# Substitutions in an antibody Fv against a Brachyspira DNA packaging protein

The target is a DNA packaging protein from Brachyspira, possibly a single domain of it: MMTNVVTLTEFKKFLNLEGIDYDDDILQLALDSAISYCNKVNETEYKRIDCPPEVKYAILGLATHYFESKTGEASQSEKVALEGVHRLLAIAREKFTL

The starting Fv has a heavy chain (HC) and a light chain (LC), each numbered sequentially: VH: QVQLQESGPGLVKPSETLSLTCTVSGFPVLFSNWHWVRQAPGKGLEWLGVIYLFGGTNYNTPFTSRLTISVDTSKNQFSLKLSSVTAADTAVYYCARWVAGQYTHWGQGTLVTVSS VL: EIVLTQSPDFQSVTPKEKVTITCRASQSVSSKLHWYQQKPDQSPKLLIKHASTLASGIPSRFSGSGSGTDFTLTINSLEAEDAATYYCQQERSKIKTFGQGTKLEIK

A model of the two together, with the target as the first chain:
């Protein structure tokens, strides 16, 4: 049973890669790395049923950046991508303090 | 379902700035890569540039000095400004969503004519 | 920079005929080539993704094949509504991402 906060199927749907399997290893690595990063930054092990939407989008956005970097596509710098991720992760922390 | 709609003036004077806005519905603008593509009358598709998720940009070489693409998250829009236009910039302008190498969604296009 | 060259530029065709359009890349794009259909006065529409996979809602008379540098779009038994301009697009270089287009007209 998959307990990942974002599944490979969801990530592939986000990327319009349904039915296309030849990059699945790269996609899974990108997704796992993004989940680990976002969990570490917010010091929270997010679960599927309680993951805020802004965290889910931060995971998907960062995973997309990692995937594009590994496949040789032109992409924005990692610094810019992480700044966007951190803005979204900060929103999740702010809602918690209210 | 994601929908894109271009808006802006249909007529722009030479040497002025062409300014267009793409309104995105059904998806947060911050979370995708968004492109501008144009098509001169009777011609093919020409890529102009992209704004990546989280805000980086990349522009086609002829446009690097004239083109700015930006995002307005409060209105869920992204925009194009092309300065110093000439008659060669007359085209139908499309906004489009880029997902993993593909243009999955397109606006309906807006004709911009550069004329005195 | 990767240049996509389509052939032919224009073709006048009879309904129910088989139509073949080619796209040649100046460098390998592996299977990362996509096809779009653009009907008159409409925006482009994704037709085939990743060389050979039909996009959602596309009739089975369309097919794509190829990898590397040589790609083919085929329309088996052309319909009148297939009169359009067809573009190939590659994802490895963002500059000059489209072929020049192939216009199909119905006799």
């Amino acid at each position: 049973m998959m307990t990942n906060v974002v599944t490979l199927t969801e990530f592939k749907k986000f990327l319009n890669l349904e039915g296309i399997d030849y990059d699945d290893d790269i996609l899974q690595l990108a997704l796992d790395s993004a989940i680990s990063y976002c969990n570490k930054v917010n010091e929270t092990e997010y679960k599927r049923i309680d993951c805020p939407p802004e965290v889910k989008y931060a995971i998907l956005g960062l995973a997309t950046h990692y995937f594009e970097s590994k496949t040789g596509e032109a992409s924005q710098s990692e610094k810019v991508a992480l700044e966007g991720v951190h803005r979204l992760l900060a929103i999740a922390r702010e809602k918690f303090t209210l | 379902q994601v929908q894109l709609q271009e808006s802006g003036p249909g007529l722009v004077k030479p040497s002025e700035t062409l300014s267009l806005t793409c309104t995105v519905s059904g998806f947060p603008v911050l979370f995708s890569n968004w492109h501008w593509v144009r098509q001169a009358p009777g011609k093919g598709l020409e890529w102009l540039g992209v704004i990546y998720l989280f805000g980086g940009t990349n522009y086609n070489t002829p446009f690097t000095s004239r083109l700015t693409i930006s995002v307005d998250t409060s209105k869920n829009q992204f925009s194009l400004k092309l300065s110093s236009v000439t008659a060669a910039d007359t085209a139908v302008y499309y906004c489009a969503r880029w997902v993993a190498g593909q243009y999955t969604h397109w606006g309906q296009g807006t004709l911009v004519t550069v004329s005195s | 920079e990767i240049v996509l060259t389509q052939s032919p530029d224009f073709q006048s065709v009879t309904p129910k005929e088989k139509v073949t359009i080619t796209c040649r890349a100046s460098q390998s794009v592996s299977s990362k080539l996509h096809w779009y259909q653009q009907k008159p006065d409409q925006s482009p529409k994704l037709l085939i993704k990743h060389a050979s996979t039909l996009a959602s809602g596309i009739p089975s008379r369309f097919s794509g094949s190829g990898s590397g540098t040589d790609f083919t779009l085929t329309i088996n038994s052309l319909e009148a509504e297939d009169a359009a301009t067809y573009y190939c697009q590659q994802e490895r270089s963002k500059i000059k991402t489209f072929g020049q287009g192939t216009k199909l007209e119905i006799k």

All structures and binding outcomes here come from computational predictions of the interface, not from measurements.

## Design 1: LC H50W

Would LC H50W help or hurt the predicted interaction with the target?

Result: Hurt. LC H50, in CDR-L2, lies against target L17 and I20 and hydrogen bonds to target Y22. The tryptophan variant has no reliable modelled pose. Its larger ring may not fit where histidine supplies both packing and a polar contact. The starting design remains the running best.

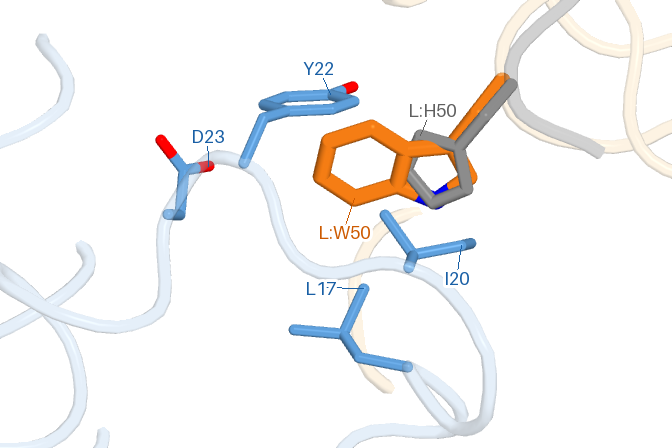
LC H50W is overlaid on the earlier pose, with the old side chain gray, the new one orange, and target L17, I20, Y22 and D23 blue. These views use one predicted model apiece and draw its polar contacts as dashes; only those that persist from model to model count as bonds in the text.

## Design 2: HC Q102H

What verdict describes the predicted binding consequence of HC Q102H?

Result: Decline. HC Q102, in CDR-H3, hydrogen bonds to target N16. Histidine can also form hydrogen bonds, but its rigid ring may not reproduce the geometry of the flexible amide. The variant's placement is too uncertain to check this.

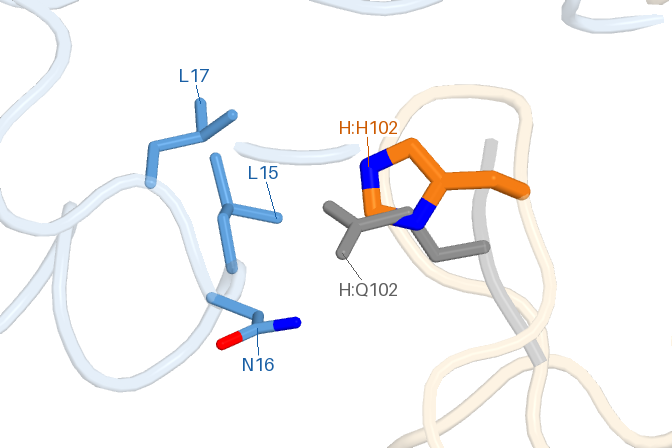
HC Q102H is shown with target L15, N16 and L17.

## Design 3: HC R97A

In what direction, if any, would HC R97A move predicted binding?

Result: Downward. HC R97, in CDR-H3, only grazes target F14, and the alanine variant yields no dependable complex. So faint a contact does not explain the loss.

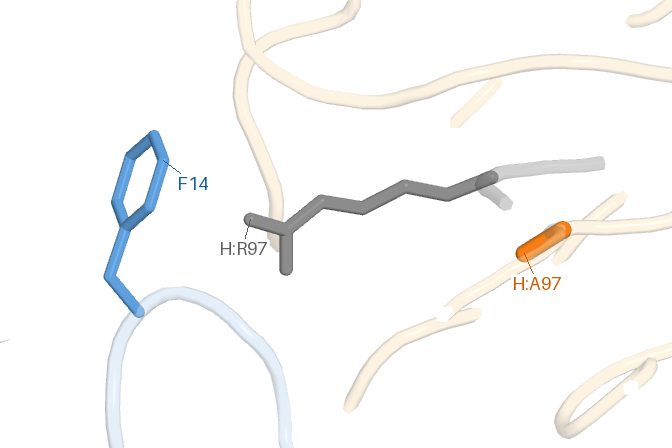
HC R97A appears beside target F14.

## Design 4: HC F31W/Y52Q

Is HC F31W/Y52Q predicted to bind worse than the running best?

Result: Yes, worse. HC F31, in CDR-H1, rests on target Y57 and L88, while HC Y52, in CDR-H2, lies along target S75 and Q76. The variant enlarges one ring and removes the other, and its pose is unresolved. Either substitution could be responsible.

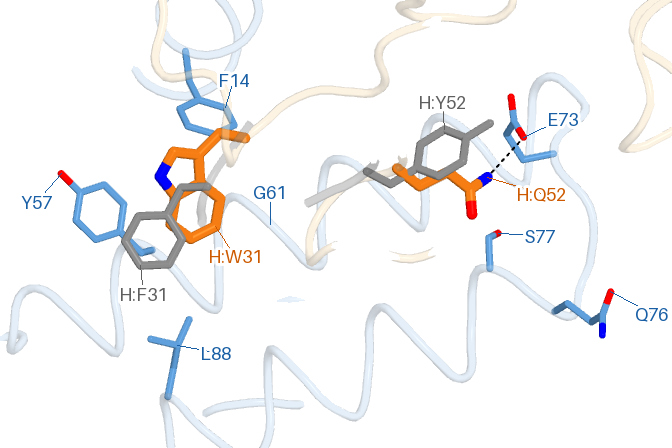
HC F31W/Y52Q is drawn among target residues including F14, Y57, Q76 and L88.

## Design 5: HC T104Q/LC H50M

Would HC T104Q/LC H50M be expected to help or hurt the interaction?

Result: Hurt. HC T104, in CDR-H3, touches target N16, and LC H50 meets target L17, I20 and Y22. No trustworthy new contacts emerge. Methionine cannot replace the hydrogen bond to target Y22, and glutamine needs more room than threonine, but their effects cannot be separated here.

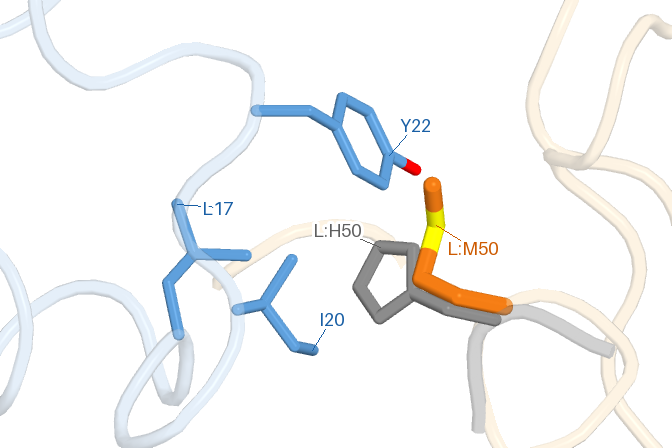
LC H50M is superimposed on the earlier pose near target L17, I20 and Y22.

## Design 6: HC Y52G/LC K49N

What is the computed effect of HC Y52G/LC K49N on binding?

Result: Decline. Glycine removes the ring that covers target S75 and Q76, and asparagine shortens a framework lysine that reaches target I20. Lost packing at either site is a plausible cause, although the variant cannot be placed with confidence.

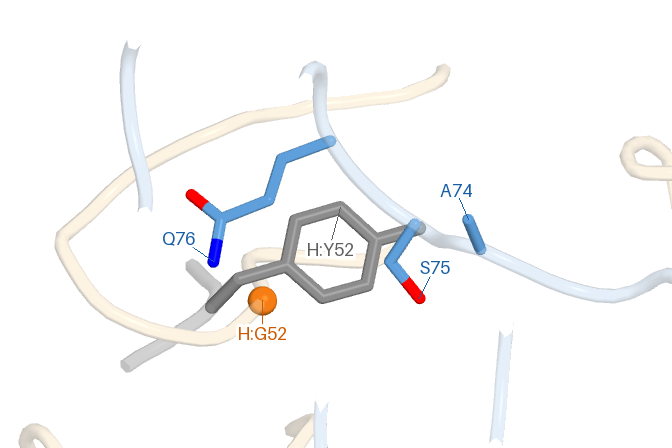
HC Y52G is shown with target A74, S75 and Q76.

## Design 7: HC Y52M

Which way, if at all, would HC Y52M shift modelled binding?

Result: Downward. This design changes HC Y52 alone, and no convincing pose survives. Methionine is sizeable and hydrophobic, so the loss suggests that target S75 and Q76 are better matched by a flat aromatic ring.

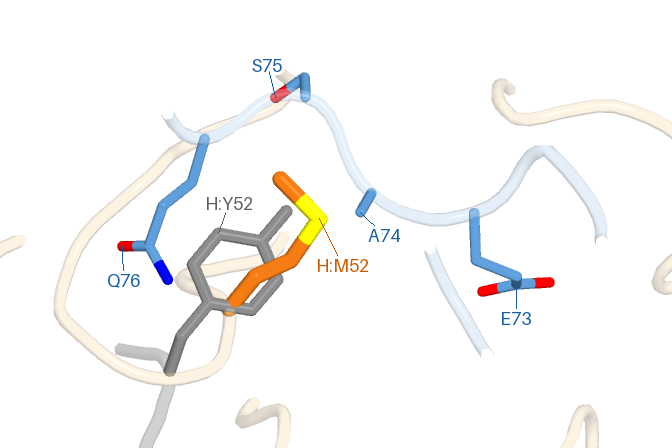
HC Y52M appears alongside target E73, A74, S75 and Q76.

## Design 8: HC R97L

Is the HC R97L variant expected to bind worse than the running best?

Result: Yes, worse. Leucine keeps more bulk than alanine, yet it too leaves the complex uncertain. Since HC R97 makes only marginal contact with target F14, its length or charge may matter in another way, perhaps by supporting CDR-H3.

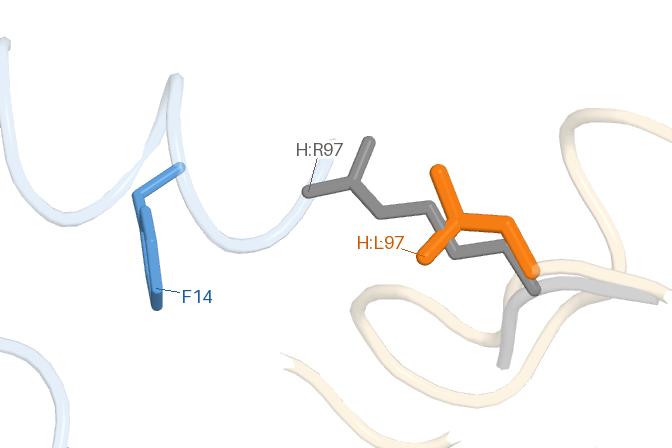
HC R97L is laid over the earlier pose beside target F14.

## Design 9: HC V99L/LC K32L

Would HC V99L/LC K32L help or hurt the modelled interaction?

Result: Hurt. HC V99, in CDR-H3, sits against target L15, and LC K32, in CDR-L1, forms a salt bridge with target D23. Leucine could crowd the first site and cannot supply the charge at the second. The variant's contacts are unknown, and neither substitution can be singled out.

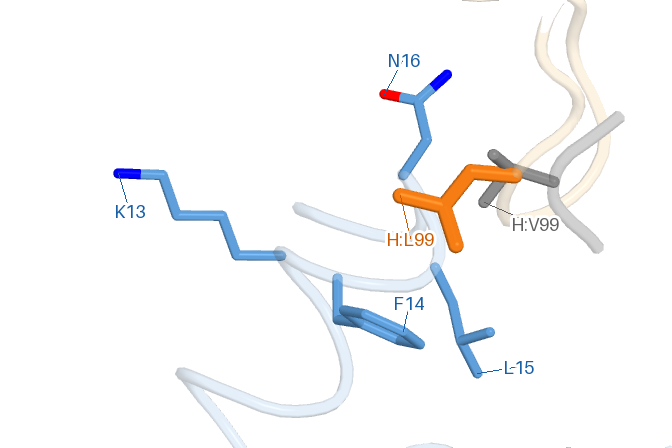
HC V99L is overlaid on the earlier pose with target K13, F14, L15 and N16.

## Design 10: HC G55A/LC K32T

Which word sums up the predicted effect of HC G55A/LC K32T on binding?

Result: Decline. HC G55, in CDR-H2, just brushes target Q76, and alanine would restrict its backbone. Threonine removes the LC charge that pairs with target D23. With no settled pose, the salt bridge is only a suspect: both LC K32 substitutions come with a second change. The starting design is still the running best.

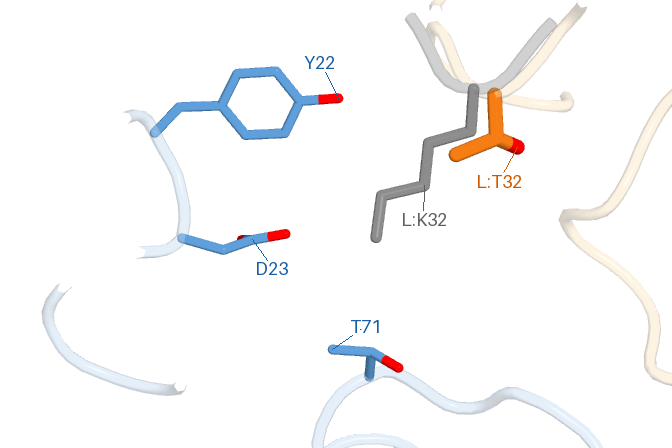
LC K32T is superimposed on the earlier pose near target Y22, D23 and T71.

## Design 11: HC F31M

In what direction, if any, would HC F31M move computed binding?

Result: Upward, by a large margin. Phenylalanine at this CDR-H1 position contacts target Y57 and L88. Methionine keeps target Y57 and trades target L88 for target F14. A flexible hydrophobic chain probably settles among these aromatic residues more easily than a rigid ring does. HC F31M is carried forward.

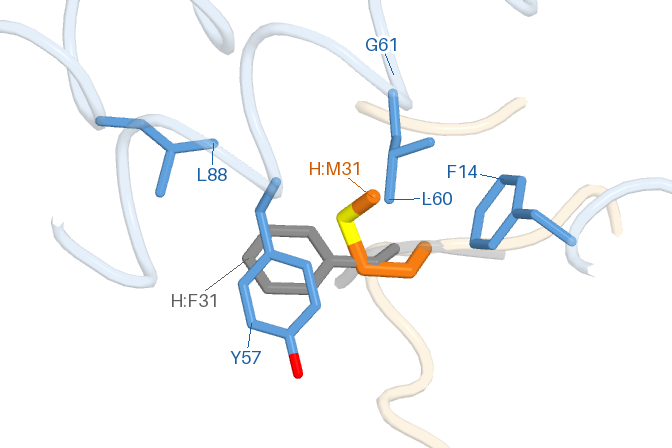
HC F31M is shown with target F14, Y57, L60, G61 and L88.

## Design 12: HC T104S

Does adding HC T104S make predicted binding worse than that of the running best?

Result: No, it's far better. Serine touches target N16 just as threonine does, but the pose shifts. HC P28 now meets target Y57, HC L53 reaches target T64, and the backbone of HC F54 hydrogen bonds to target R87. In exchange, HC A100 leaves target L15, and HC Q102 loses its hydrogen bonding to target N16.

Removing a methyl group may let the Fv seat itself better, with the benefit appearing away from the substitution. HC T104S joins HC F31M in the running best.

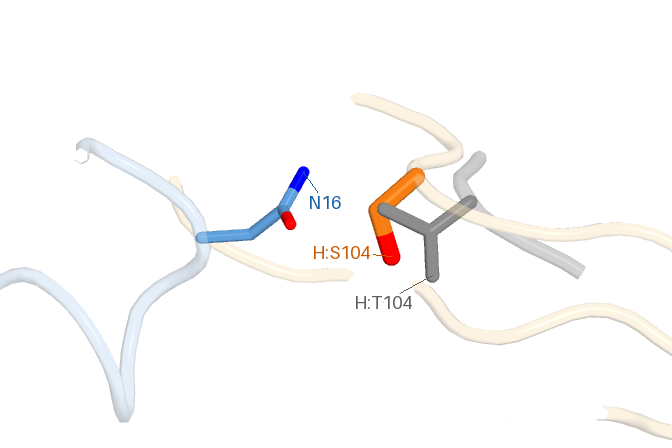
HC T104S appears beside target N16.

## Design 13: LC K94F

Would LC K94F help or hurt predicted binding?

Result: Hurt. In the running best, this CDR-L3 lysine lies against target A74 and S75 and hydrogen bonds to the backbone of the latter. Phenylalanine retains only the contact with target A74. This target loop seems to suit a long side chain with a donor at its tip, and the lysine stays.

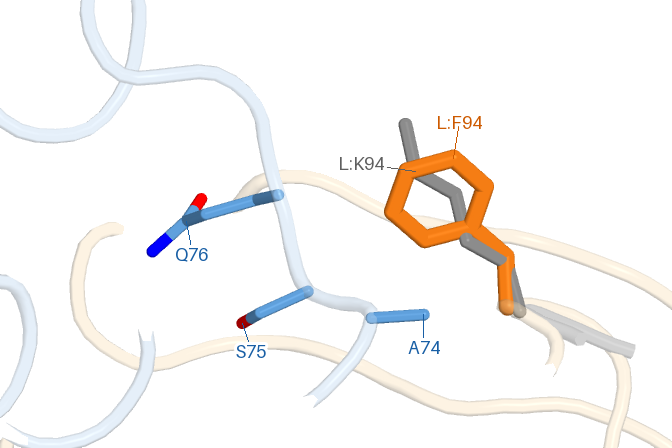
LC K94F is drawn with target A74, S75 and Q76.

## Design 14: HC L53Y/F54W

What word describes the expected binding consequence of HC L53Y/F54W?

Result: Decline, and a steep one. These CDR-H2 residues cover a helical surface: HC L53 contacts target G61 and T64, and HC F54 contacts target G61, A81, G84, V85 and L88. Their backbones also hydrogen bond to target Q76 and R87.

The variant has no credible pose. The target's glycines and alanine probably leave a hollow that the original pair already fills, so one or both larger rings may overfill it.

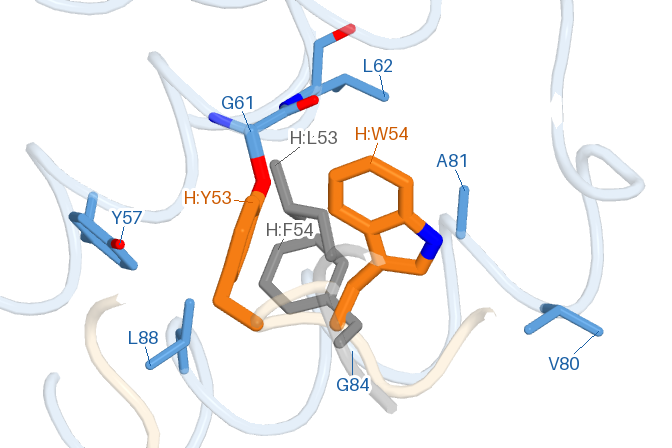
HC L53Y/F54W is shown among target residues including G61, A81, G84 and L88.

## Design 15: HC W98N

Which way, if at all, would HC W98N move predicted binding?

Result: Downward. HC W98, in CDR-H3, hydrogen bonds to target E73, whereas asparagine makes no lasting target contact. The pose shifts, separating HC M31 from target F14 and breaking hydrogen bonds from the HC G101 backbone to target E73 and from LC K32 to the backbone of target T71.

New hydrogen bonds link HC Q102 to target N16, and LC K49 to the backbone of target N16 and E18, but apparently do not compensate. The tryptophan is retained.

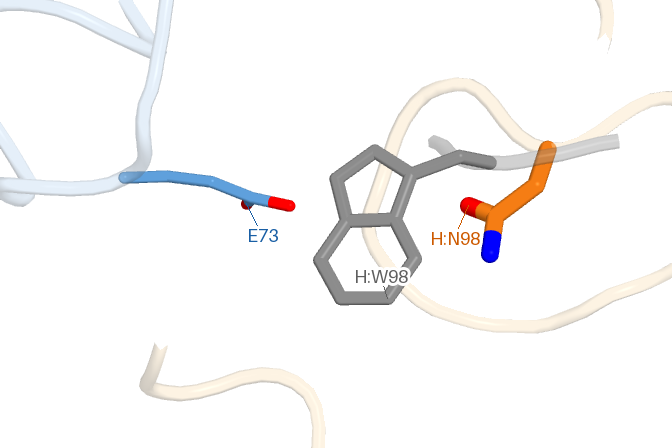
HC W98N appears with target E73.

## Design 16: HC G101S/LC E91L

Is HC G101S/LC E91L computed to bind worse than the running best?

Result: No, it's better. HC G101, in CDR-H3, hydrogen bonds to target E73 through its backbone, and serine keeps a hydrogen bond to that residue. LC E91, in CDR-L3, puts a negative charge near the same glutamate, while neutral leucine only skims target E73 and A74. Elsewhere, LC K96 gains a salt bridge with target E73, and LC K49 a hydrogen bond to target Y22.

Relief of charge repulsion is a reasonable explanation, though neither substitution is tested alone. Both enter the running best.

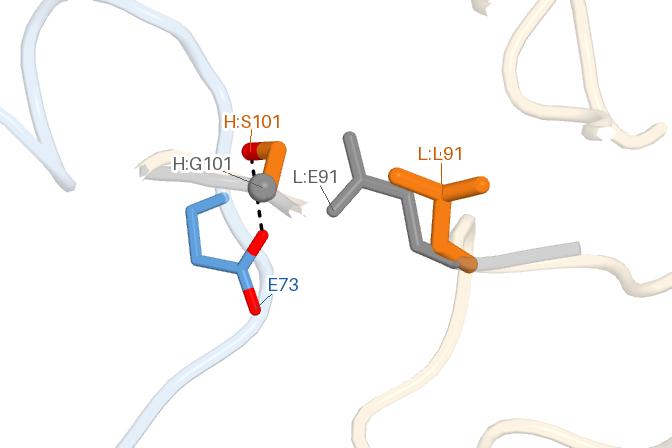
HC G101S/LC E91L is drawn with target E73.

## Design 17: HC Y52F

Would HC Y52F help or hurt the modelled interaction?

Result: Neither, really. Phenylalanine covers target S75 and Q76 as tyrosine does. Together with the earlier loss for methionine, this suggests that the ring matters more than the hydroxyl. The running best keeps tyrosine.

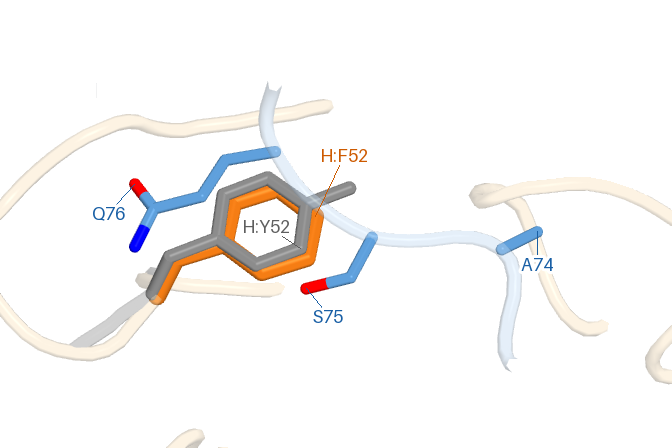
HC Y52F is shown beside target A74, S75 and Q76.

## Design 18: HC N33H

What change in binding is predicted for HC N33H?

Result: None. HC N33, in CDR-H1, hydrogen bonds to target E68. Histidine preserves that bond and adds some packing against the same residue, yet fares about the same. Either polar side chain seems adequate, and asparagine stays.

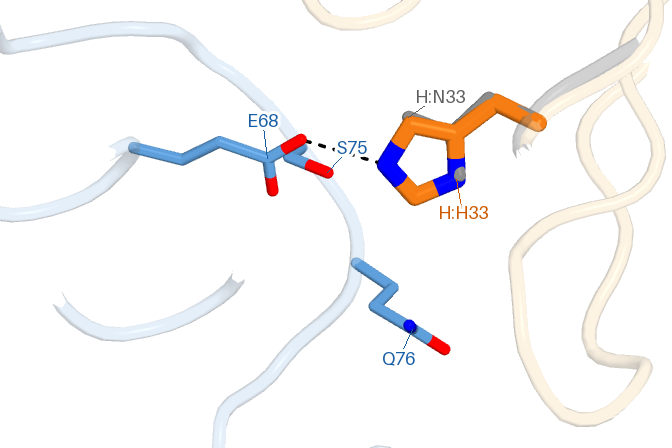
HC N33H appears with target E68, S75 and Q76.

## The overall best design and what the target favors

The best design carries HC F31M/G101S/T104S and LC E91L: VH: QVQLQESGPGLVKPSETLSLTCTVSGFPVLMSNWHWVRQAPGKGLEWLGVIYLFGGTNYNTPFTSRLTISVDTSKNQFSLKLSSVTAADTAVYYCARWVASQYSHWGQGTLVTVSS VL: EIVLTQSPDFQSVTPKEKVTITCRASQSVSSKLHWYQQKPDQSPKLLIKHASTLASGIPSRFSGSGSGTDFTLTINSLEAEDAATYYCQQLRSKIKTFGQGTKLEIK

It is predicted to bind far better than the starting design, and its interface is modelled with confidence.

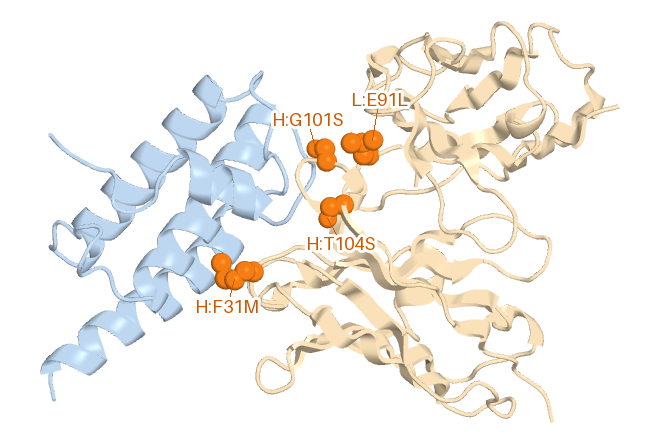
The whole final complex shows the target in pale blue and the binder in pale orange, with side chains that differ from the start as orange spheres.

On the target's helical surface, the predictions favor hydrophobic side chains of the appropriate size. Flexible HC M31 suits target F14 and Y57, while HC L53 and F54 fit the patch around target G61 and G84. Nearby, HC position 52 favors tyrosine or phenylalanine against target S75 and Q76, and HC position 33 accepts asparagine or histidine opposite target E68. Beside target N16, the small HC S104 is strongly preferred to threonine.

Around target E73 and its loop, the predictions favor hydrogen bond donors and positive charge, supplied by HC W98 and S101 and by LC K32, K94 and K96, with a neutral residue at LC position 91.

The predictions argue against enlarging HC L53 and F54 together, removing the ring at HC position 52, or giving up the long donors HC W98 and LC K94. They also favor leaving HC R97, HC Q102 and LC H50 alone, although those are tested only in the starting design, and of the three only HC R97 has a clear final contact, a hydrogen bond to the backbone of target F14.